The target is the molybdopterin synthase sulfur carrier subunit from Pseudomonadota: MNITVRYFASIREAMGTSSESLTTMATTVGALREELMARSEAAANALAHGKAVRMALNQEMCQGDAALKAGDEVAFFPPVTGG

The starting binder is an antibody Fv: VH: QVQLQESGPGLVKPSQTLSLTCSFSGFSGTPGLNVVGWIRQPSGKGLEWLAHIVLTDEKVYNPSLKSRLTISKDTSKNQVSLKITSVTAADTAVYFCAHLNAETRDFDYWGQGTLVTVSS VL: DIQMTQSTSSLSASVGDRVTITCRASQSIHGLLNWYQQKPGKAVKLLIYYADELESGVPSRFSGSGSGTDYTLTISSLQQEDFATYFCQQSRDLPFTFGQGTKLEIK

Co-folded model of the target and the binder:
């Protein structure tokens, strides 16, 4: 499926871009996060499960079990209170 | 349309607690993406960030004032409040509340500000 | 804390001029730099976020650029309504901090 991903703050820095369109086999936001982590050491460090990473699906806060559909937009950002 | 408006006491005596309220409307998206912050500006001077609260209740304070600040929200009234204890003349300023986008970290909508004077 | 410096506190210009306002951070802020406009008696207005992204409804004569520690706001052809004070602000680290402002005055 084709989706759009947006990156903010320190995650934008680590990914080297603010957004991308990608084709993924991931069916959840959490699976997508794992796919992105596998791309590089920088991505793995920025999106690591030990990091306080916020996720939004179509501008609604979500958890990793949120289901993806074609055309969805996913955002990854650090919390504004710690980072 | 997004709107914010500050209300405050106008005049506060030294050593008292300054209480401010921000009434807001028209925010889009979920509470976790919406943040209300307080910024102040003394006469003829620059802007100083004081605190902000994510509308899911996460909050943070400027460390230089942290011991004197309390930020809170009342979601049912669409209000955010700030208290500053033990005020002095140095706390005389125009106080703004503003919406902060949690993703992009910009203050995209501001109230008009309310002047607070600390004087005996 | 990250200190933001606007080296020019006041500058004079004429309608139609190209104006550049600078902002320097005490350490790299990786493009997390916003520009605001302040006029007396009016709400503060966001112009630019992420160093170079134009806020919706802001005229295209405004643009931002920069990276690392050095950032600029440019007004390509100054209009009467652009006379105001301009602030930069970093959102990379807490506490969020503002430059002291640059007042743009009519010549």
């Amino acid at each position: 499926m084709n989706i759009t991903v947006r990156y903010f703050a320190s995650i934008r820095e680590a990914m080297g871009t603010s957004s991308e369109s990608l084709t993924t086999m991931a069916t959840t936001v959490g699976a997508l996060r794992e796919e992105l982590m596998a791309r590089s050491e920088a991505a793995a460090n920025a999106l690591a499960h030990g990091k306080a990473v916020r996720m939004a699906l179509n501008q609604e806060m979500c958890q990793g079990d949120a289901a993806l559909k074609a055309g969805d937009e996913v955002a990854f950002f650090p919390p504004v209170t710690g980072g | 349309q997004v709107q914010l408006q500050e209300s405050g006491p106008g005049l506060v005596k030294p050593s008292q607690t300054l209480s401010l309220t921000c009434s807001f409307s028209g925010f889009s998206g979920t509470p976790g993406l919406n943040v209300v912050g307080w910024i102040r500006q003394p006469s003829g001077k620059g802007l100083e960030w004081l605190a902000h609260i994510v509308l899911t209740d996460e909050k943070v304070y400027n460390p230089s004032l942290k011991s004197r600040l309390t930020i809170s929200k009342d979601t049912s009234k669409n209000q955010v409040s700030l208290k500053i204890t033990s005020v002095t003349a140095a706390d005389t300023a125009v106080y703004f509340c503003a919406h902060l986008n949690a993703e992009t970290r910009d203050f995209d909508y501001w109230g008009q500000g309310t002047l607070v004077t600390v004087s005996s | 804390d990250i200190q933001m410096t606007q080296s020019t506190s006041s500058l004079s210009a004429s309608v139609g001029d190209r104006v550049t306002i600078t902002c320097r951070a005490s350490q790299s802020i990786h493009g997390l730099l916003n520009w605001y406009q302040q006029k007396p008696g009016k709400a503060v207005k966001l112009l630019i976020y992420y160093a170079d992204e134009l806020e919706s409804g802001v005229p295209s004569r405004f643009s931002g650029s920069g990276s690392g520690t050095d950032y600029t706001l440019t007004i390509s052809s100054l209009q009467q309504e652009d006379f105001a004070t301009y602030f930069c602000q970093q959102s990379r680290d807490l506490p969020f901090t503002f430059g002291q402002g640059t007042k743009l005055e009519i010549k």

The site spans target strand residues F8, R54, A56, A75 and F77, helix residues R12 and E13, and loop residues A9, Q59 to M61 and P78 to T81. Binder residues are marked heavy or light, and numbering is sequential along each chain. All structures and outcomes here are computed, from predicted complexes judged at their interface, and none is measured. Each mutant is made from and compared with the incumbent, the best design so far.

What happens with heavy E58Y and light R92G? Heavy E58 forms a salt bridge with target R54 and touches T81, while light R92 pairs with target E13. The mutant ranks far worse, and its position on the target is uncertain. Neither replacement is charged, so losing both salt bridges is a likely cause.

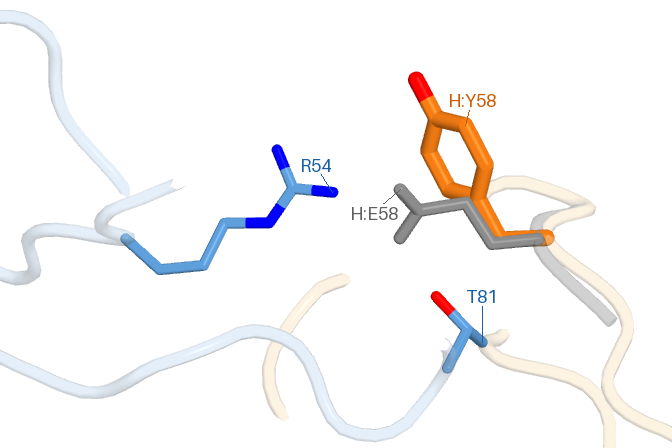
Heavy E58Y, laid onto the earlier pose near target R54 and T81, with the old side chain gray, the new one orange and target residues blue. Dashes in these pictures mark polar contacts in a single prediction; the text counts only contacts that most of the models share.

How do heavy R105S and light R92Q fare? Heavy R105, in CDR-H3, hydrogen-bonds to the backbone of target P79, and light R92 makes the bridge to target E13. This pair comes out far behind in the prediction, with no reliable placement. Serine and glutamine are polar, but probably lack the reach and charge these contacts call for.

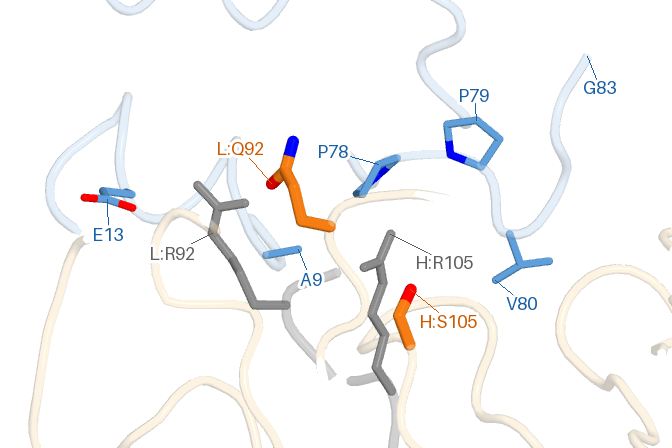
Heavy R105S and light R92Q, with target A9, E13, P78, P79, V80 and G83.

What do heavy G29A and heavy L33V do in CDR-H1? The glycine has no consistent contact, while the leucine rests against target Q59, M61 and F77. The mutant ranks worse, and its contacts cannot be read with confidence. Valine may be too short, or alanine may restrict a loop shape that glycine allows.

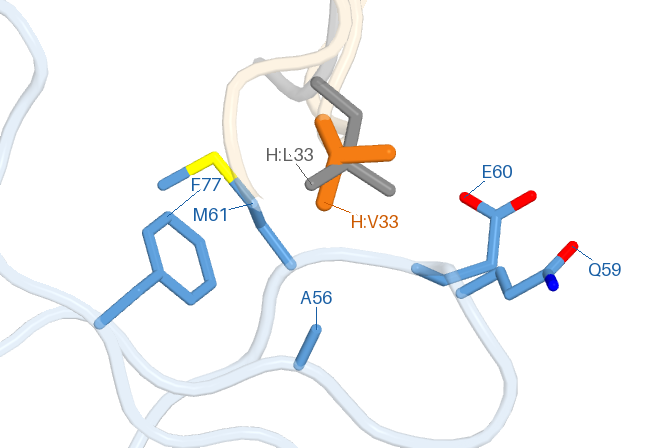
Heavy L33V, with target A56, Q59, E60, M61 and F77.

What about heavy G32W with heavy E103I? The glycine grazes target M61, and the glutamate lies against target F8 and F77. The result ranks far worse and has no dependable pose. Tryptophan may crowd CDR-H1, or branched isoleucine may fit the rings poorly; the pair cannot separate these explanations.

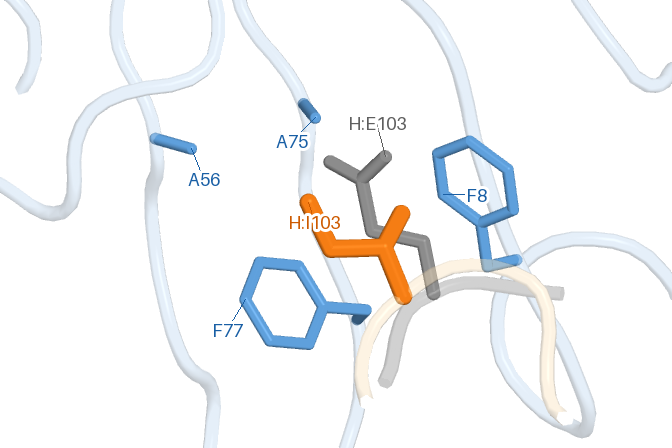
Heavy E103I, with target F8, A56, A75 and F77.

Where do heavy L33I and light Y50R land? The leucine contacts target Q59, M61 and F77. The tyrosine meets target F8 and R12 and hydrogen-bonds to the A9 backbone. They land far behind in the prediction, without a clear docking position. Arginine beside target R12 could be repelled, and isoleucine's different branching could disturb the packing.

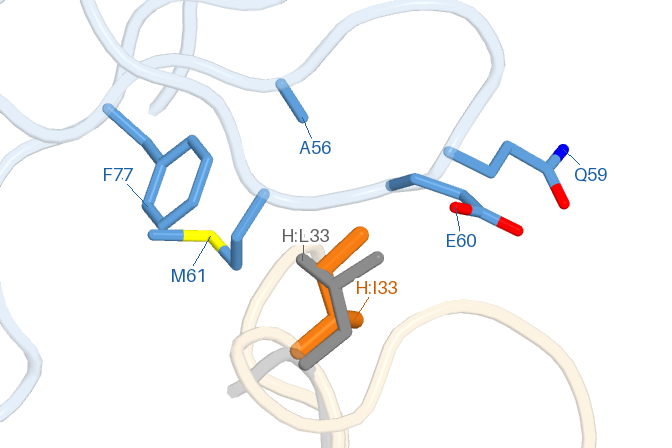
Heavy L33I, with target A56, Q59, E60, M61 and F77.

What follows from heavy H52R and light L94W? The histidine touches target V80 and hydrogen-bonds to its backbone, and the leucine sits against target T81. This mutant ranks far worse, leaving the arrangement of the complex in doubt. Both replacements are larger, which suggests limited room around this target loop.

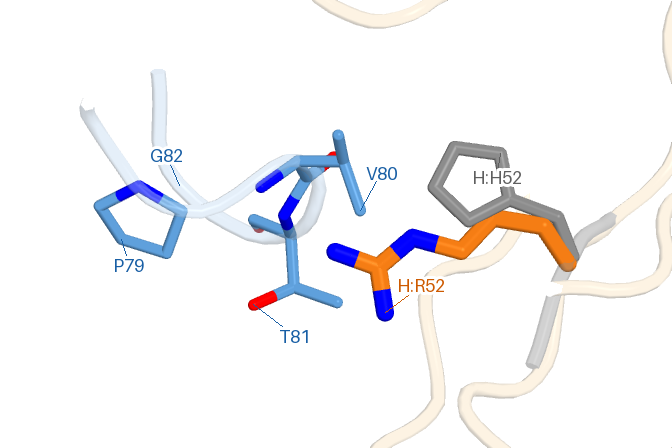
Heavy H52R, laid onto the earlier pose, with target P79, V80, T81 and G82.

How do heavy E103D and light L94S compare with the incumbent? The glutamate covers target F8 and F77, and the leucine touches target T81. They come out far behind in the prediction, and no trustworthy interface emerges. Both mutations shorten a side chain and leave a polar tip, plausibly removing useful nonpolar contact.

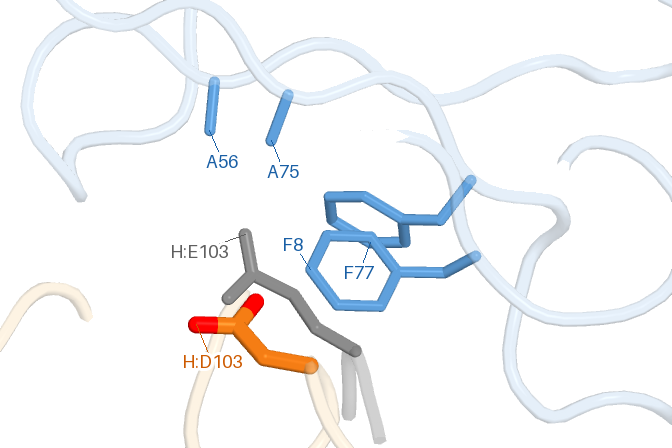
Heavy E103D, with target F8, A56, A75 and F77.

What does heavy H52M do alone? The histidine, in CDR-H2, offers target V80 both packing and a backbone hydrogen bond. The mutant ranks about level, so the incumbent stays. Methionine keeps the packing and gives up the bond, suggesting that the bond adds little or that a better hydrophobic fit offsets its loss.

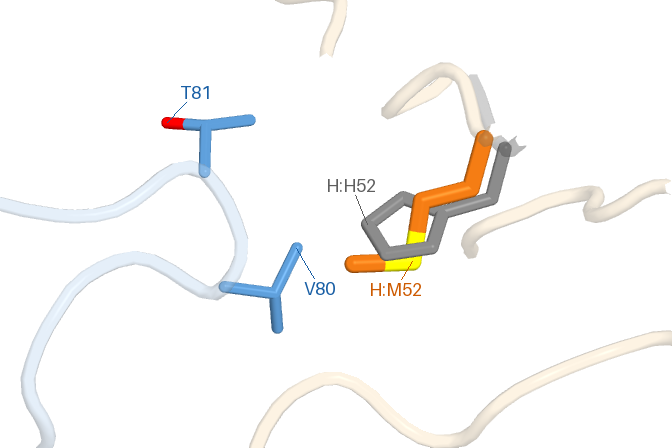
Heavy H52M, with target V80 and T81.

What if heavy E58N accompanies heavy R105H? The glutamate pairs with target R54 and touches T81, while the arginine bonds to the target P79 backbone. The combination ranks far worse and cannot be placed reliably. Both replacements are shorter and largely uncharged, so either interaction may be lost.

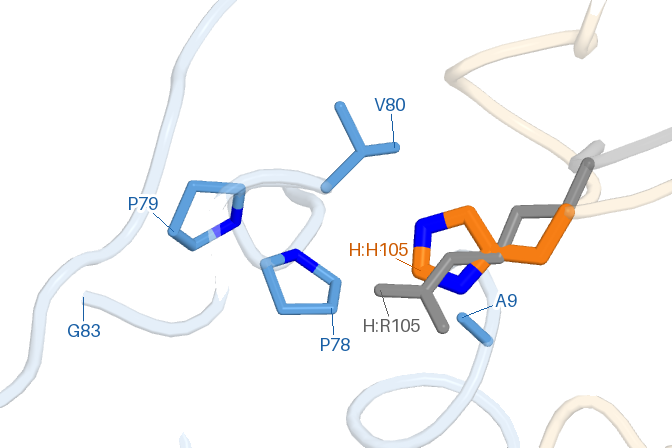
Heavy R105H, with target A9, P78, P79, V80 and G83.

How do heavy T30S and light L32A fare? The threonine leans on target E60 and the leucine on target A9. This mutant ranks better and becomes the incumbent, carrying both mutations forward. Heavy S30 touches target M61 and hydrogen-bonds to its backbone, while light A32 has no lasting contact. Heavy R105 also gains a bond to the target P78 backbone. Smaller side chains may let the loops settle into better hydrogen-bonding positions, though neither mutation can be credited alone.

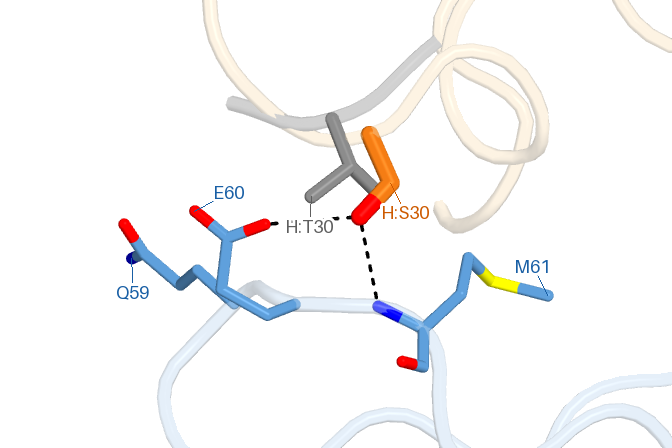
Heavy T30S, with target Q59, E60 and M61.

What comes of heavy H52W with heavy R105T? The histidine packs and bonds at target V80. The arginine now touches target A9 and V80 and bonds to the P78 and P79 backbone. The pair falls far behind in the prediction, with its pose unresolved. Threonine probably cannot span arginine's distance, and tryptophan may be too bulky.

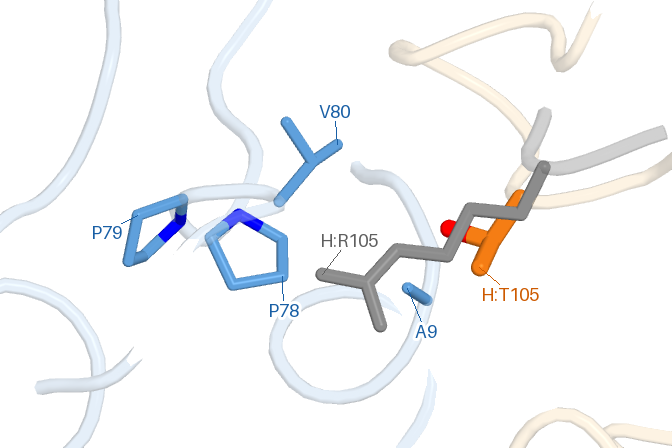
Heavy R105T, with target A9, P78, P79 and V80.

And heavy H52M together with heavy V60A? The histidine engages target V80, and the valine touches neighboring T81. This pair comes out ahead in the prediction, and both mutations enter the incumbent. Methionine still meets target V80, and alanine still reaches T81. Since heavy H52M alone is neutral in the earlier background, the gain probably comes from alanine easing the fit, alone or in concert with methionine.

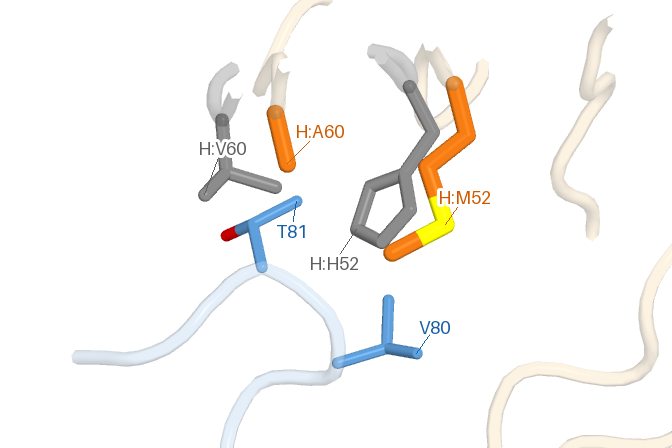
Heavy H52M and heavy V60A, with target V80 and T81.

What is the effect of heavy L33G? The leucine spans target Q59, M61 and F77. The mutant ranks far worse. Glycine makes no stable contact, and the interface shifts so that heavy P31 meets target A56, Q59 and F77. Heavy S30 loses its bond to target M61, heavy A60 leaves target T81, and heavy R105 leaves target A9. Such wide effects from one mutation suggest that leucine anchors the binder's orientation.

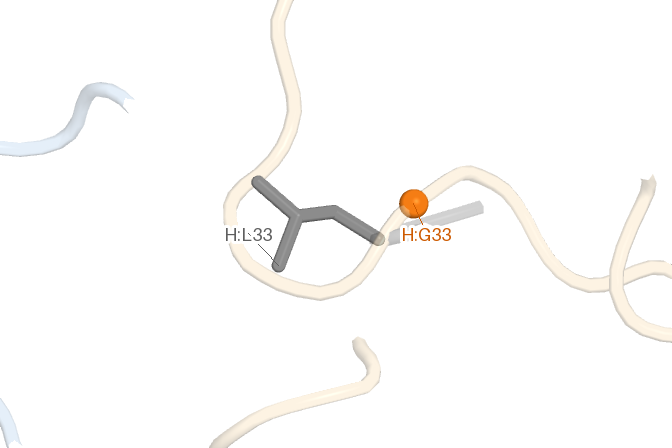
Heavy L33G, with the previous binder laid onto the mutant's pose.

Where do heavy V35M and heavy R105I rank? The valine only brushes target V80, whereas the arginine bonds to target P78 and P79 and touches A9 and V80. They rank far worse, with no convincing placement. Isoleucine's side chain cannot donate hydrogen bonds, a likely cost, although crowding by methionine may contribute.

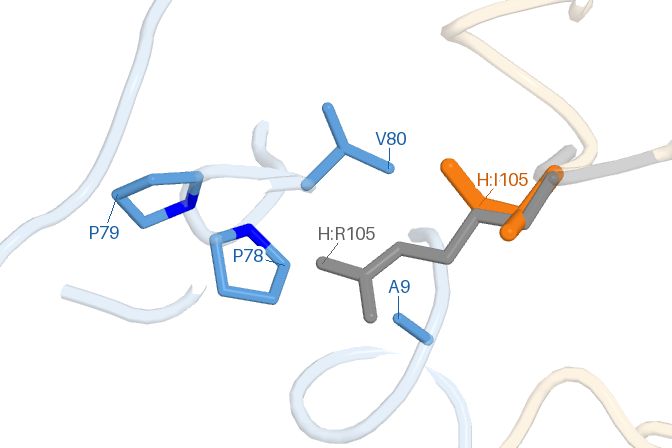
Heavy R105I, laid onto the earlier pose, with target A9, P78, P79 and V80.

What about heavy M52H with heavy R105E? The methionine rests on target V80, beside the arginine's bonds to target P78 and P79. The prediction puts this mutant far behind and leaves its contacts uncertain. Histidine is tolerated in earlier incumbents, so suspicion falls on glutamate, whose negative charge suits backbone carbonyl oxygens poorly.

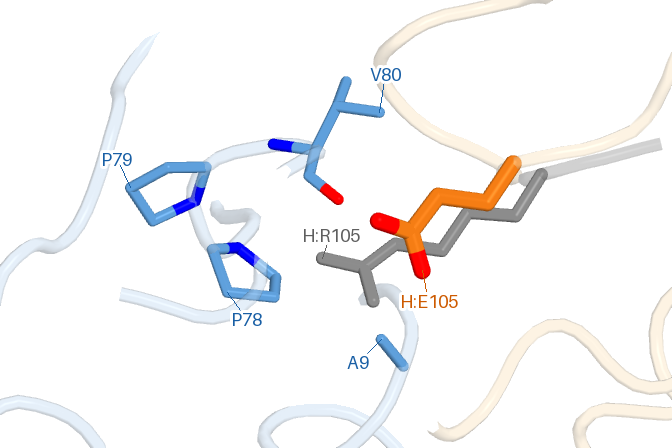
Heavy R105E, with target A9, P78, P79 and V80.

How does heavy V54T fare? The valine makes only glancing contact with target V80 and T81. The ranking is essentially unchanged, and the incumbent keeps valine. Threonine skims the same residues, so a similar shape at the edge of the interface probably makes little difference.

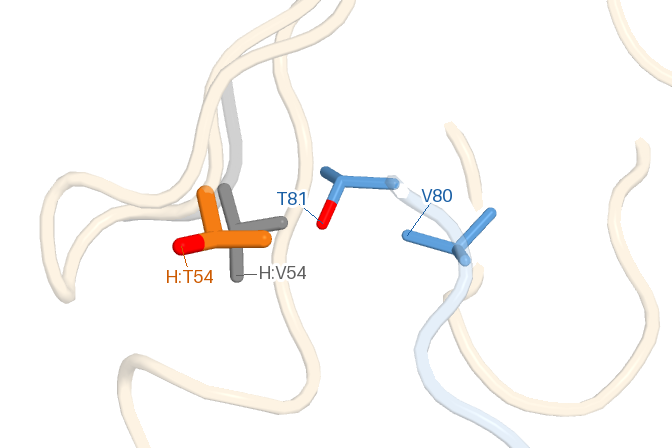
Heavy V54T, with target V80 and T81.

What happens with heavy E103M? The glutamate lies against the rings of target F8 and F77. This mutant ranks better and takes over as incumbent. Methionine touches the same rings, while heavy S30 gains a hydrogen bond from its backbone to target E60 and heavy R105 loses contact with target A9. A flexible, nonpolar chain likely suits this aromatic patch because it packs without burying a charge.

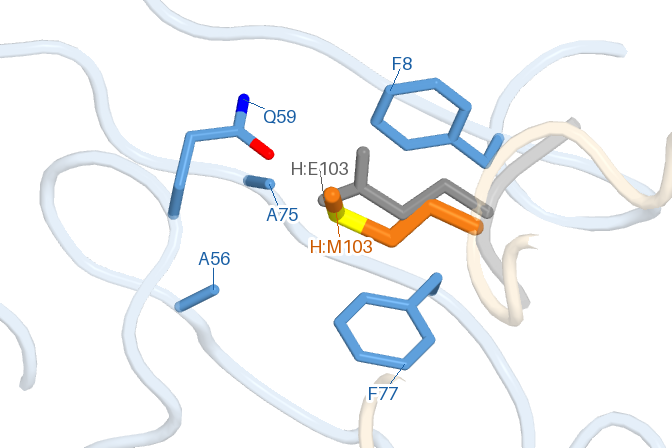
Heavy E103M, with target F8, A56, Q59, A75 and F77.

What do heavy L33I and light H30R bring? The leucine now contacts target Q59, E60, M61 and F77, and the histidine touches target E13. The mutant ranks worse. Light R30 keeps that contact and adds a backbone hydrogen bond to target R12, and heavy R105 regains target A9. However, heavy I33 reaches only target Q59 and M61, and heavy S30 loses its backbone bond to target E60. Isoleucine's reduced packing may outweigh the gains, though its effect is not isolated.

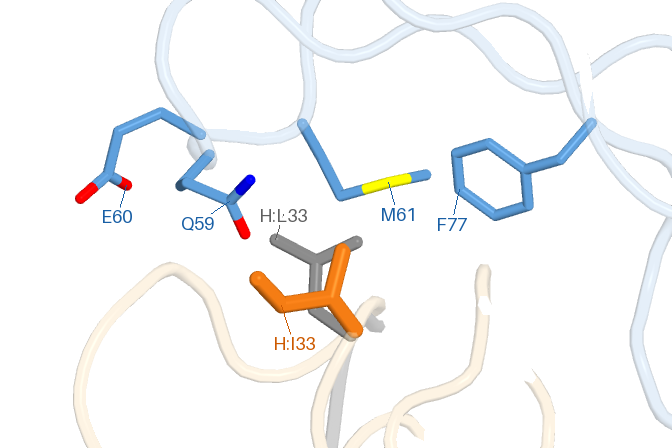
Heavy L33I, with target Q59, E60, M61 and F77.

The best design of the series carries heavy T30S, H52M, V60A and E103M with light L32A. It ranks far better than the start, and its interface is predicted with confidence.

Its sequence is: VH: QVQLQESGPGLVKPSQTLSLTCSFSGFSGSPGLNVVGWIRQPSGKGLEWLAMIVLTDEKAYNPSLKSRLTISKDTSKNQVSLKITSVTAADTAVYFCAHLNAMTRDFDYWGQGTLVTVSS VL: DIQMTQSTSSLSASVGDRVTITCRASQSIHGALNWYQQKPGKAVKLLIYYADELESGVPSRFSGSGSGTDYTLTISSLQQEDFATYFCQQSRDLPFTFGQGTKLEIK

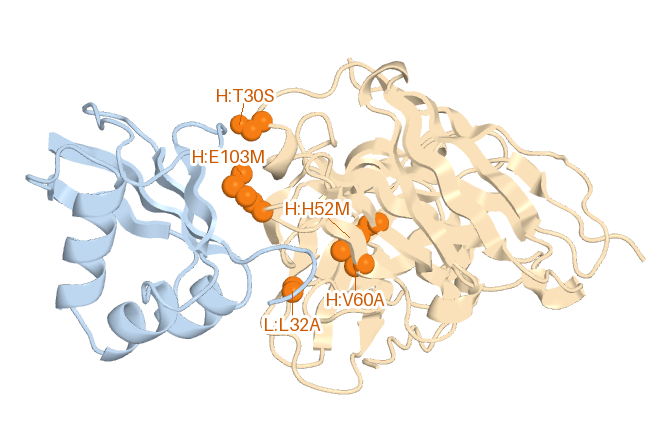
The whole final complex, with the target pale blue, the binder pale orange and side chains that differ from the start as orange spheres.

For this target, the predictions favor nonpolar side chains of the right shape. Leucine at heavy 33 covers target Q59 to M61 and F77, and methionine at heavy 103 lies across target F8 and F77; single mutations support both choices. At heavy 52, either methionine or histidine serves against target V80. Small residues are favored at heavy 30, where serine bonds to target E60 and M61, and at heavy 60 and light 32, although that evidence comes from paired mutations.

Around this packing, the favored designs keep heavy R105 bonded to the target P78 and P79 backbone, heavy E58 paired with target R54, and light R92 paired with target E13. They also retain light Y50 at target A9 and R12, and light L94 at target T81. These positions change only in pairs, so their individual weights are uncertain, but every mutant replacing heavy R105 ranks far worse. The predictions argue against removing those charges, shortening or rebranching heavy L33, placing an acid against the target's aromatic patch, and crowding target V80 and T81 with bulky side chains.